Q: The target is a bacterial putative uroporphyrin-III C-methyltransferase: MIYTAKVHDIIHGDEELRGEAVLVDKLWPRGVAKERLDYDHWFKHVAPSVELRKWWGHDADSFEEFAQRYRAELDDNDSEELKQLRQFAAAGDVTLLFAAKDR

The starting antibody Fv is: VH: QVQLQQPGADLVRPGVSVKLSCKASGYTYNTYTMNWVKQRPGQGLEWIGMIYLKSGDTRLSQKFKDKATLTVDKSSSTAYMQLSSPTSEDSAVYYCARNYGNMRYFAYWGQGTLVTVSA VL: DIVLTQSPASLTVSLGQRATISCRASKSLPPPFDNKPEWYQQKPGQPPKLLIYRASNLESGIPARFSGSGSRTDFTLTINPVEADDVATYYCQQRPVNDYTFGGGTKLEIK

The predicted pose of the binder on its target:
């Protein structure tokens, strides 16, 4: 099973971490000490592009379009990080962590 | 403050299932896991499995898949581990342990229950 | 499955000296990531106590003479200087892809 969670929700105890915790942002989440986030991996090369994240703006109404565009970016991704992520997902649960952006 | 209360001892007849309890207090969130750890006298620590307190979902180590069953009663804040068909190999101290927030290291431990399986 | 091998199984040191405890995992995670073990202290008749999390982070309330280091498959707990209160058994723990695993333990004694 693959789960998603915002970093903020994990730190405040609002959401469960399940299995391997993988941060999928290109930049470290602003205002978060590394010791406060229980991540197993930081896969920068799996993260959505900066351009895609800016376009999306975390708007729930456009999430399906975001997901489609992100999947297209992943189709062109040949990084070792994506290969490792697929291995973890085949072996058990994975939680993808991402930062919520303010404008 | 978080406290995990376990009975100090339990004397068990071979083959008669036993259910160990771990009562939690001081919780402000229900997104934690409860973990169970076995330690035979003079031996090391052995992870049995965990239960997600919010969902009730469980994960057991392969060694304990057919030995242990984990449950939780949210209304009493009590986690349970049932040992099926106990043998002398099951005589041990059993700890419950809880993570800190969503950090997955075991920050809080019960005092342990000594299970003795009589001959 | 990952097996954690601790060495030595028993260690005797003098007060004020340095104690070094090793934890070796049978497999590494693929680069660029390393396993990030926890270290626990256990005194007789007591439950384990967390010392170090994520390989090198000191838990709140634990003296600075405890430290953790290492990468990939090789990790170390260092106690420097050793004090009388440190007589205990020390365990490493990792959460590999599937299950939690403890090392076999290292018993620390004072001469």
């Amino acid at each position: 099973m693959i789960y998603t969670a915002k970093v903020h929700d994990i730190i405040h105890g609002d959401e469960e971490l399940r299995g391997e915790a993988v941060l999928v942002d290109k930049l470290w989440p602003r205002g978060v000490a590394k010791e406060r986030l229980d991540y197993d991996h930081w896969f920068k090369h799996v993260a959505p592009s900066v351009e895609l994240r800016k376009w999306w703006g975390h708007d729930a109404d456009s999430f399906e379009e975001f997901a489609q565009r992100y999947r297209a970016e992943l189709d062109d991704n040949d990084s070792e990080e994506l290969k490792q992520l697929r291995q973890f997902a085949a072996a058990g649960d994975v939680t993808l962590l991402f930062a919520a952006k303010d404008r | 403050q978080v406290q995990l209360q376990q009975p100090g001892a339990d004397l068990v007849r071979p083959g008669v299932s036993v259910k160990l309890s771990c009562k939690a207090s001081g919780y402000t969130y229900n997104t934690y896991t409860m973990n169970w750890v076995k330690q035979r006298p003079g031996q090391g620590l052995e992870w049995i499995g965990m239960i997600y307190l919010k969902s009730g979902d469980t994960r057991l180590s392969q060694k304990f898949k057919d030995k242990a069953t984990l449950t939780v009663d949210k209304s009493s804040s009590t986690a349970y581990m049932q040992l099926s068909s106990p043998t002398s190999e099951d005589s041990a101290v059993y700890y419950c342990a809880r993570n800190y927030g969503n950090m997955r290291y075991f920050a809080y431990w019960g005092q342990g229950t000594l299970v003795t399986v009589s001959a | 499955d990952i097996v954690l091998t601790q060495s030595p199984a028993s260690l005797t040191v003098s007060l004020g000296q340095r104690a070094t405890i090793s934890c070796r995992a049978s497999k590494s995670l693929p680069p660029p990531f390393d396993n990030k073990p926890e270290w626990y202290q256990q005194k007789p008749g007591q439950p384990p106590k967390l010392l170090i999390y994520r390989a090198s982070n000191l838990e709140s309330g634990i003296p600075a003479r405890f430290s953790g280091s290492g990468s990939r498959t090789d990790f170390t707990l260092t106690i420097n200087p050793v004090e009388a209160d440190d007589v205990a058994t020390y365990y490493c723990q990792q959460r590999p892809v599937n299950d939690y695993t403890f090392g076999g333990g290292t018993k620390l004694e004072i001469k």

How does it sit?

A: All structures and binding outcomes here are computed predictions, not measurements. H: and L: mark the antibody's heavy and light chains, each numbered sequentially; target residues have no prefix.

CDR-H1 and CDR-H2 lie along the G13 to R18 loop. H:R104, L:R54 and L:R95 form salt bridges with the acidic patch of D38 and D40, while L:V97 rests against F88 and A91. This design is the template until a mutant improves on it.

Q: What do H:Y29L and H:M103N do?

A: H:Y29 grazes H12 and G13, and H:M103 in CDR-H3 lies against L37 and D38. The pair is predicted to diminish binding. No reliable pose emerges, so lost packing is only a possible cause.

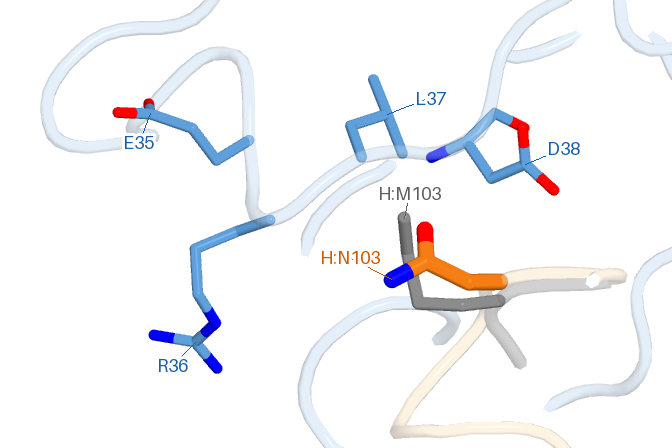
H:M103N near L37 and D38, with the old side chain gray, the new one orange and target residues blue. The close-ups each come from a single predicted structure, whose polar contacts are dashed; the text goes by what most predictions agree on, which may be fewer bonds.

Q: And H:N102E with L:R54N?

A: H:N102 hydrogen-bonds to the I10 backbone; L:R54 in CDR-L2 pairs with D38 and bonds to the Y39 backbone. Predicted binding diminishes sharply. The pose is uncertain, but adding negative charge and removing positive charge probably suits this acidic surface poorly.

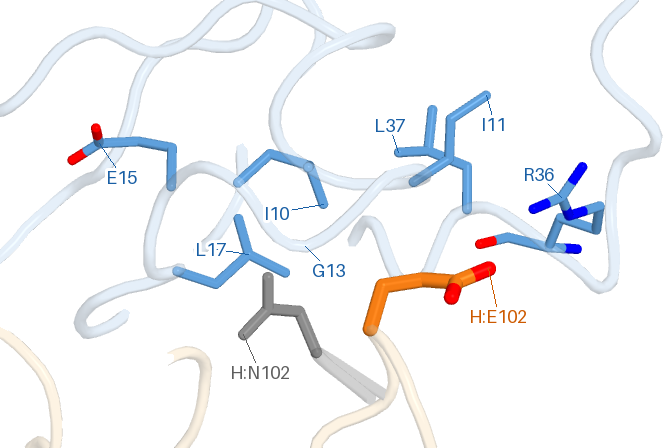
H:N102E near I10, E15 and R36.

Q: What about H:R104Y, L:P32N, L:F33Y and L:K36M?

A: H:R104 bridges D38 and D40, and L:F33 contacts H41 and F43. L:P32 skims E81 and Q84, as L:K36 does Y39. These replacements are predicted to diminish binding greatly, leaving no dependable pose. Losing the arginine's salt bridges is a plausible cause, though it is not isolated.

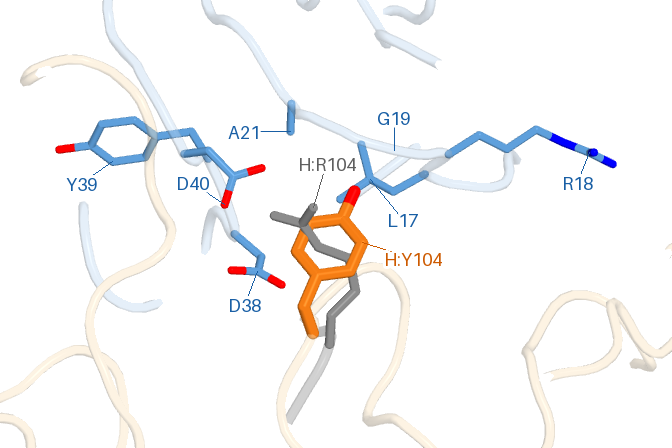
H:R104Y laid onto the template's pose, near D38 and D40.

Q: How about H:Y29F, H:M103H, L:P30V and L:F33L?

A: The old residues touch H12, L37, Q84 and F43 respectively, H:Y29 and L:P30 only faintly. Predicted binding holds steady. H:F29 has no lasting contact, H:H103 bonds to the E35 backbone, and both new CDR-L1 residues meet F88, perhaps offsetting the packing lost at H41 and F43.

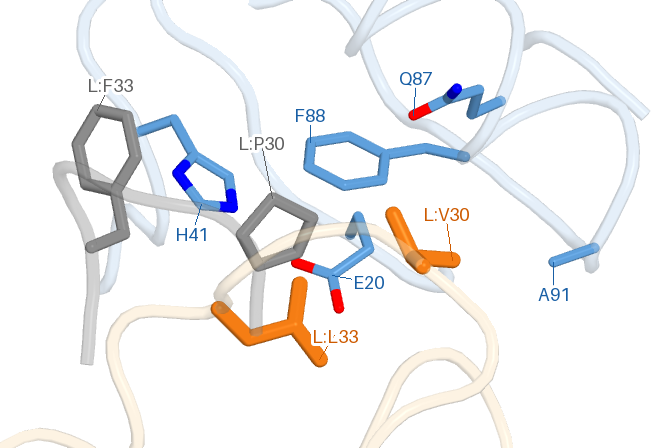
L:F33L and L:P30V near H41 and F88, with the old binder laid onto the new pose.

Q: Suppose the mutant carries H:S55L, L:P30T, L:N57S and L:R95Q?

A: H:S55 bonds to R18, and L:R95 to D40 and the G19 backbone. L:P30 brushes Q84 and Q87, and L:N57 brushes E35. Little change in binding is predicted. Those bonds vanish, but L:T30 reaches F88 and CDR-H1 gains hydrogen bonds, which may compensate.

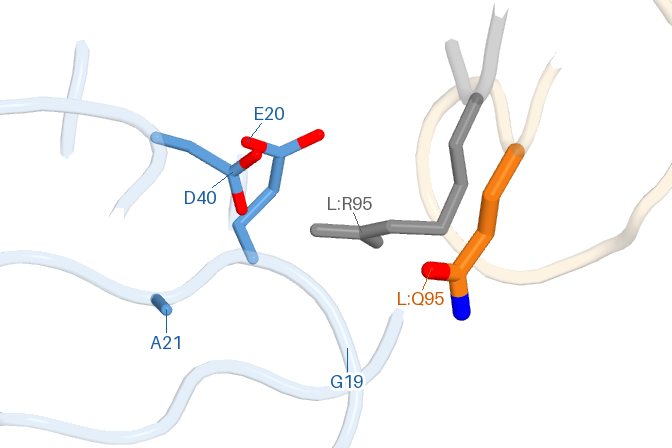
L:R95Q near G19 and D40.

Q: What follows from H:Y29F, H:Y52F, L:F33L and L:K36R?

A: H:Y52 lies against E16 and R18, and L:F33 against H41 and F43; the other two make glancing contacts. The set is predicted to diminish binding. Without a trustworthy pose, the contacts cannot explain why.

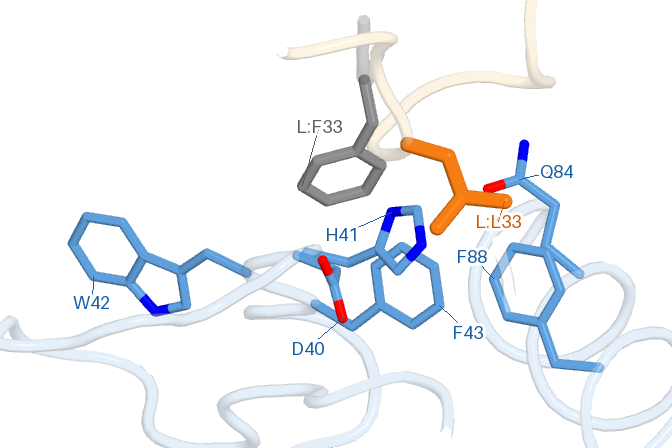
L:F33L laid onto the template's pose, near H41 and F43.

Q: And H:N30D with H:K54Y?

A: H:N30 has no stable partner, and H:K54 just reaches D14 and E16. Binding is predicted to diminish steeply. The pose is unresolved, but both replacements make the binder more negative beside an acidic loop, which may repel it.

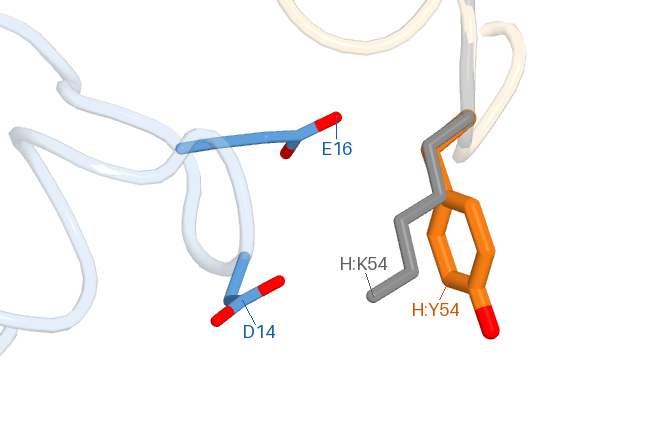
H:K54Y laid onto the template's pose, near D14 and E16.

Q: How do H:Y29N and L:R95F fare?

A: H:Y29 grazes H12 and G13, while L:R95 engages G19 and D40. Predicted binding diminishes, with no clear pose. Since L:R95Q is tolerated in another mutant, a bulky ring beside D40 or the loss of the tyrosine may matter more than the missing salt bridge.

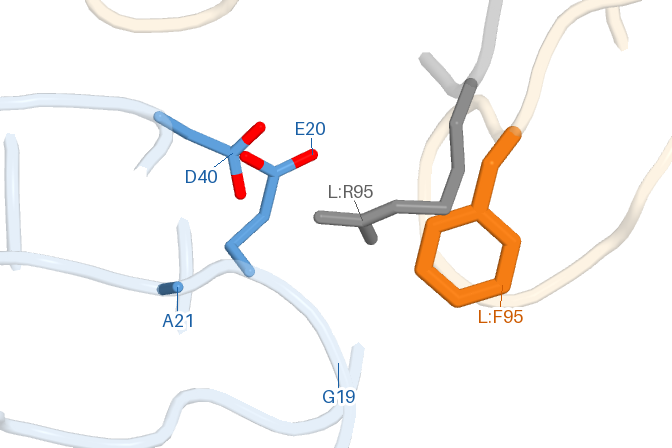
L:R95F near E20 and D40.

Q: What of L:P32I and L:K36F?

A: L:P32 lightly touches E81 and Q84, and L:K36 skims Y39. Modelled binding stays about level. L:I32 settles against F43 and L:F36 finds no steady partner, suggesting that this extra packing adds little.

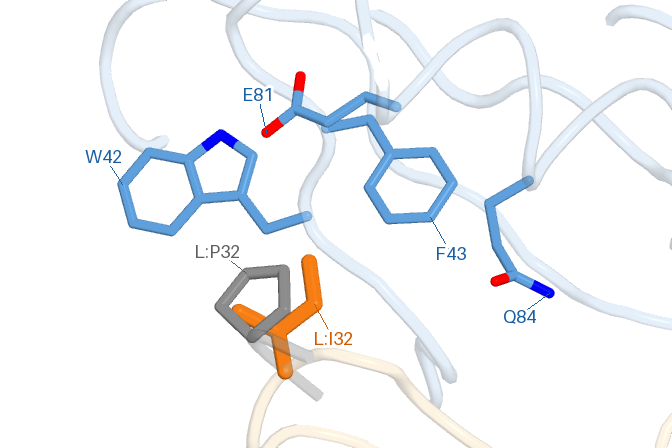
L:P32I near F43, E81 and Q84.

Q: And H:N102S, H:M103H, L:P32G and L:F33L?

A: The heavy pair contacts I10, L37 and D38; the light pair mainly contacts H41 and F43. Binding is predicted to be essentially unchanged. H:S102 bonds to the R36 backbone, H:H103 keeps D38, the L:G32 backbone bonds to H41, and L:L33 meets E20 and F88. This looks like an even trade.

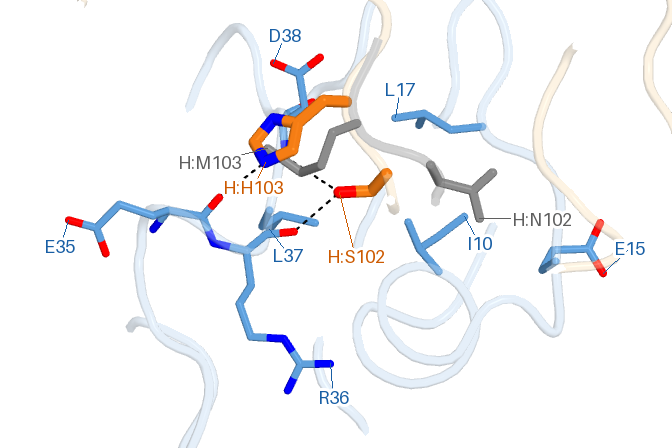
H:N102S and H:M103H near I10, R36 and D38.

Q: What happens with L:F33L and L:V97F?

A: L:F33 sits on H41 and F43. L:V97 in CDR-L3 touches F88 and A91, and its backbone bonds to E20. Together the replacements are predicted to boost binding greatly, and this mutant becomes the template.

L:F97 keeps the valine's contacts and adds packing against E20 and G92, L:L33 retains H41, and CDR-H2 gains hydrogen bonds. The larger ring plausibly covers this partly hydrophobic patch better, although no mutant tests it alone.

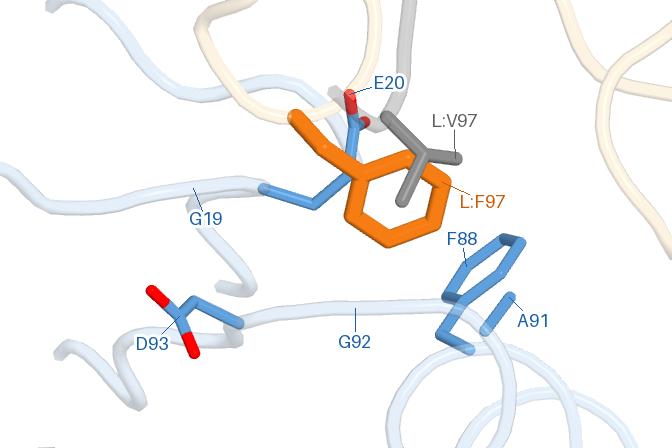
L:V97F near E20, F88, A91 and G92, with the old binder laid onto the new pose.

Q: On that template, what about H:N102F, L:P30S, L:L33T and L:R54G?

A: H:N102 now bonds to the R36 and D38 backbones, L:P30 skims F88 and its neighbors, L:L33 contacts H41, and L:R54 pairs with D38. Predicted binding diminishes markedly. H:F102 rests on I11 and R36 without those bonds, and the three light-chain positions lose nearly all contact. Weaker polar anchoring around D38 probably contributes.

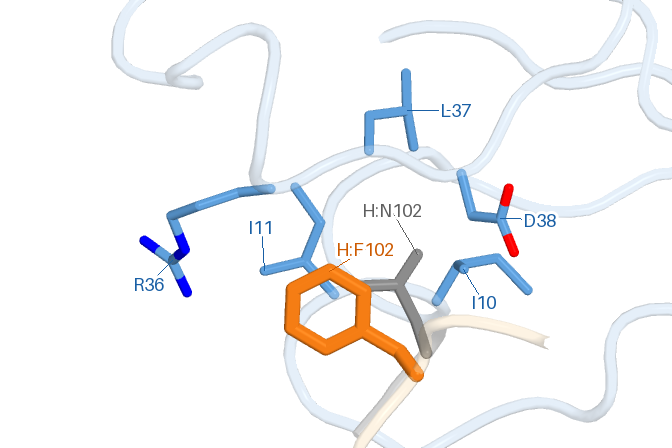
H:N102F near I11, R36 and D38.

Q: And H:D57E, H:R104Q, L:Y53M and L:R54K?

A: H:D57 pairs with R18, both arginines grip D38, and the framework residue L:Y53 brushes E35. This combination is predicted to diminish binding severely, and no convincing pose appears. Glutamine lacks arginine's charge and lysine its forked hydrogen-bonding tip, so the hold on the acidic patch may fail.

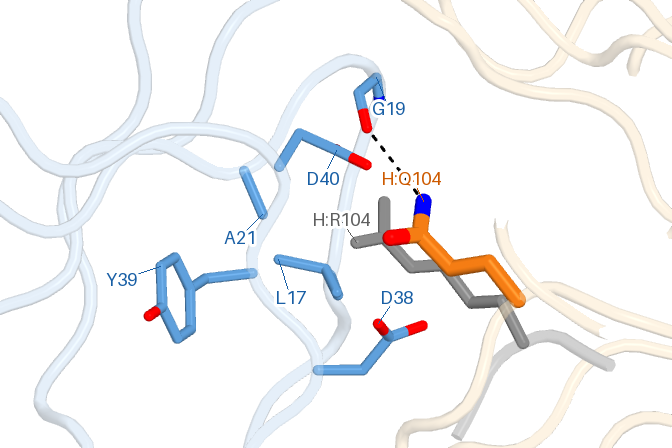
H:R104Q near G19, D38 and D40.

Q: What do H:Y52F, L:P32G, L:D34I and L:N98D give?

A: H:Y52 and L:N98 both bond to the L17 backbone, L:D34 grazes D40 and H41, and L:P32 has no consistent contact. The four are predicted to boost binding and are carried into the template.

H:F52 still lies against E16 and R18, L:G32 skims H41, Q84 and F88, L:I34 presses on H41, and L:D98 bonds to the G19 backbone. Swapping an acid near D40 for a hydrophobic group may help, but the credit cannot be divided.

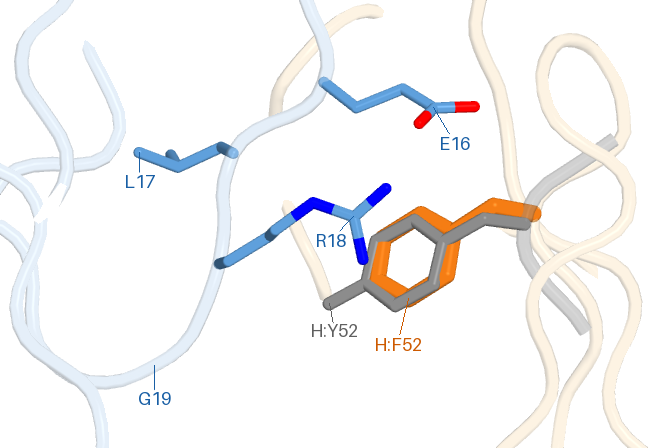
H:Y52F near E16, L17 and R18.

Q: How about H:T31S with H:M103H?

A: H:T31 nestles along G13 to E16, and H:M103 now contacts R36 and D38. Predicted binding hardly moves, so the template stays. Serine keeps the bonds to the G13 and E15 backbones, while histidine keeps the packing and bonds to the E35 backbone, so both seem adequate substitutes.

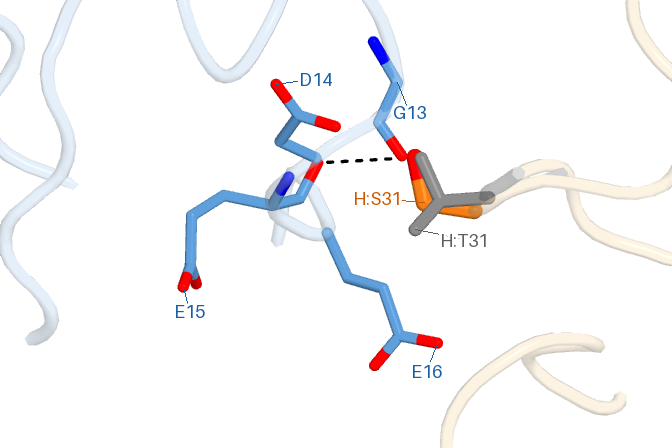
H:T31S near G13, E15 and E16.

Q: And L:P30R with L:P96I?

A: L:P30 rests on F88, and L:P96 just reaches E20. Binding is expected to stay much the same, and neither replacement is kept. L:R30 contacts A91 instead, while L:I96 remains marginal. Elsewhere, a salt bridge gained at E15 may balance one lost at D38.

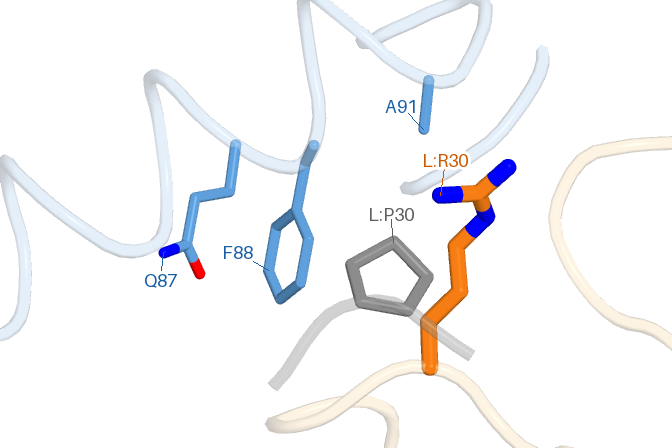
L:P30R near Q87, F88 and A91.

Q: Which design comes out best?

A: It carries H:Y52F, L:P32G, L:F33L, L:D34I, L:V97F and L:N98D: VH: QVQLQQPGADLVRPGVSVKLSCKASGYTYNTYTMNWVKQRPGQGLEWIGMIFLKSGDTRLSQKFKDKATLTVDKSSSTAYMQLSSPTSEDSAVYYCARNYGNMRYFAYWGQGTLVTVSA VL: DIVLTQSPASLTVSLGQRATISCRASKSLPPGLINKPEWYQQKPGQPPKLLIYRASNLESGIPARFSGSGSRTDFTLTINPVEADDVATYYCQQRPFDDYTFGGGTKLEIK

Its predicted binding far exceeds the starting design's, with moderate confidence in the interface.

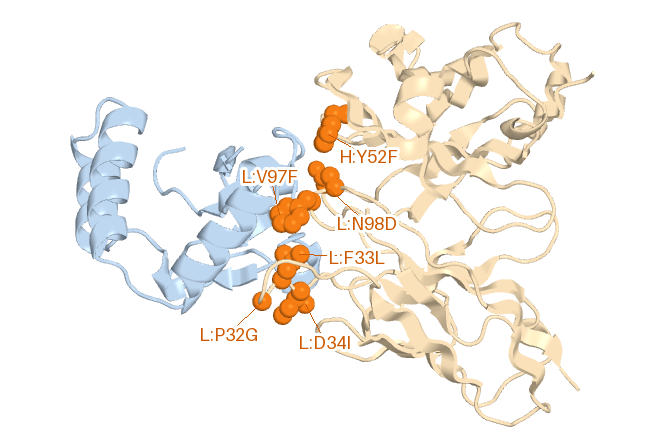
The final complex, with the target pale blue, the binder pale orange and changed side chains as orange spheres.

Q: What does this target want from a binder?

A: The predictions favor arginines at H:104 and L:54 against the acidic patch, and a small polar residue at H:102 that bonds to the target backbone. Along the G13 to R18 loop, they favor a hydroxyl at H:31, an aromatic ring at H:52, lysine at H:54 and aspartate at H:57. On the light chain, they favor phenylalanine at L:97 over F88 and A91, with aliphatic residues at L:33 and L:34 near F88 and H41.

These preferences are inferred from grouped replacements. The clearest things to avoid are removing H:R104 or L:R54 and making the heavy-chain loops more negative where they face the target's acids.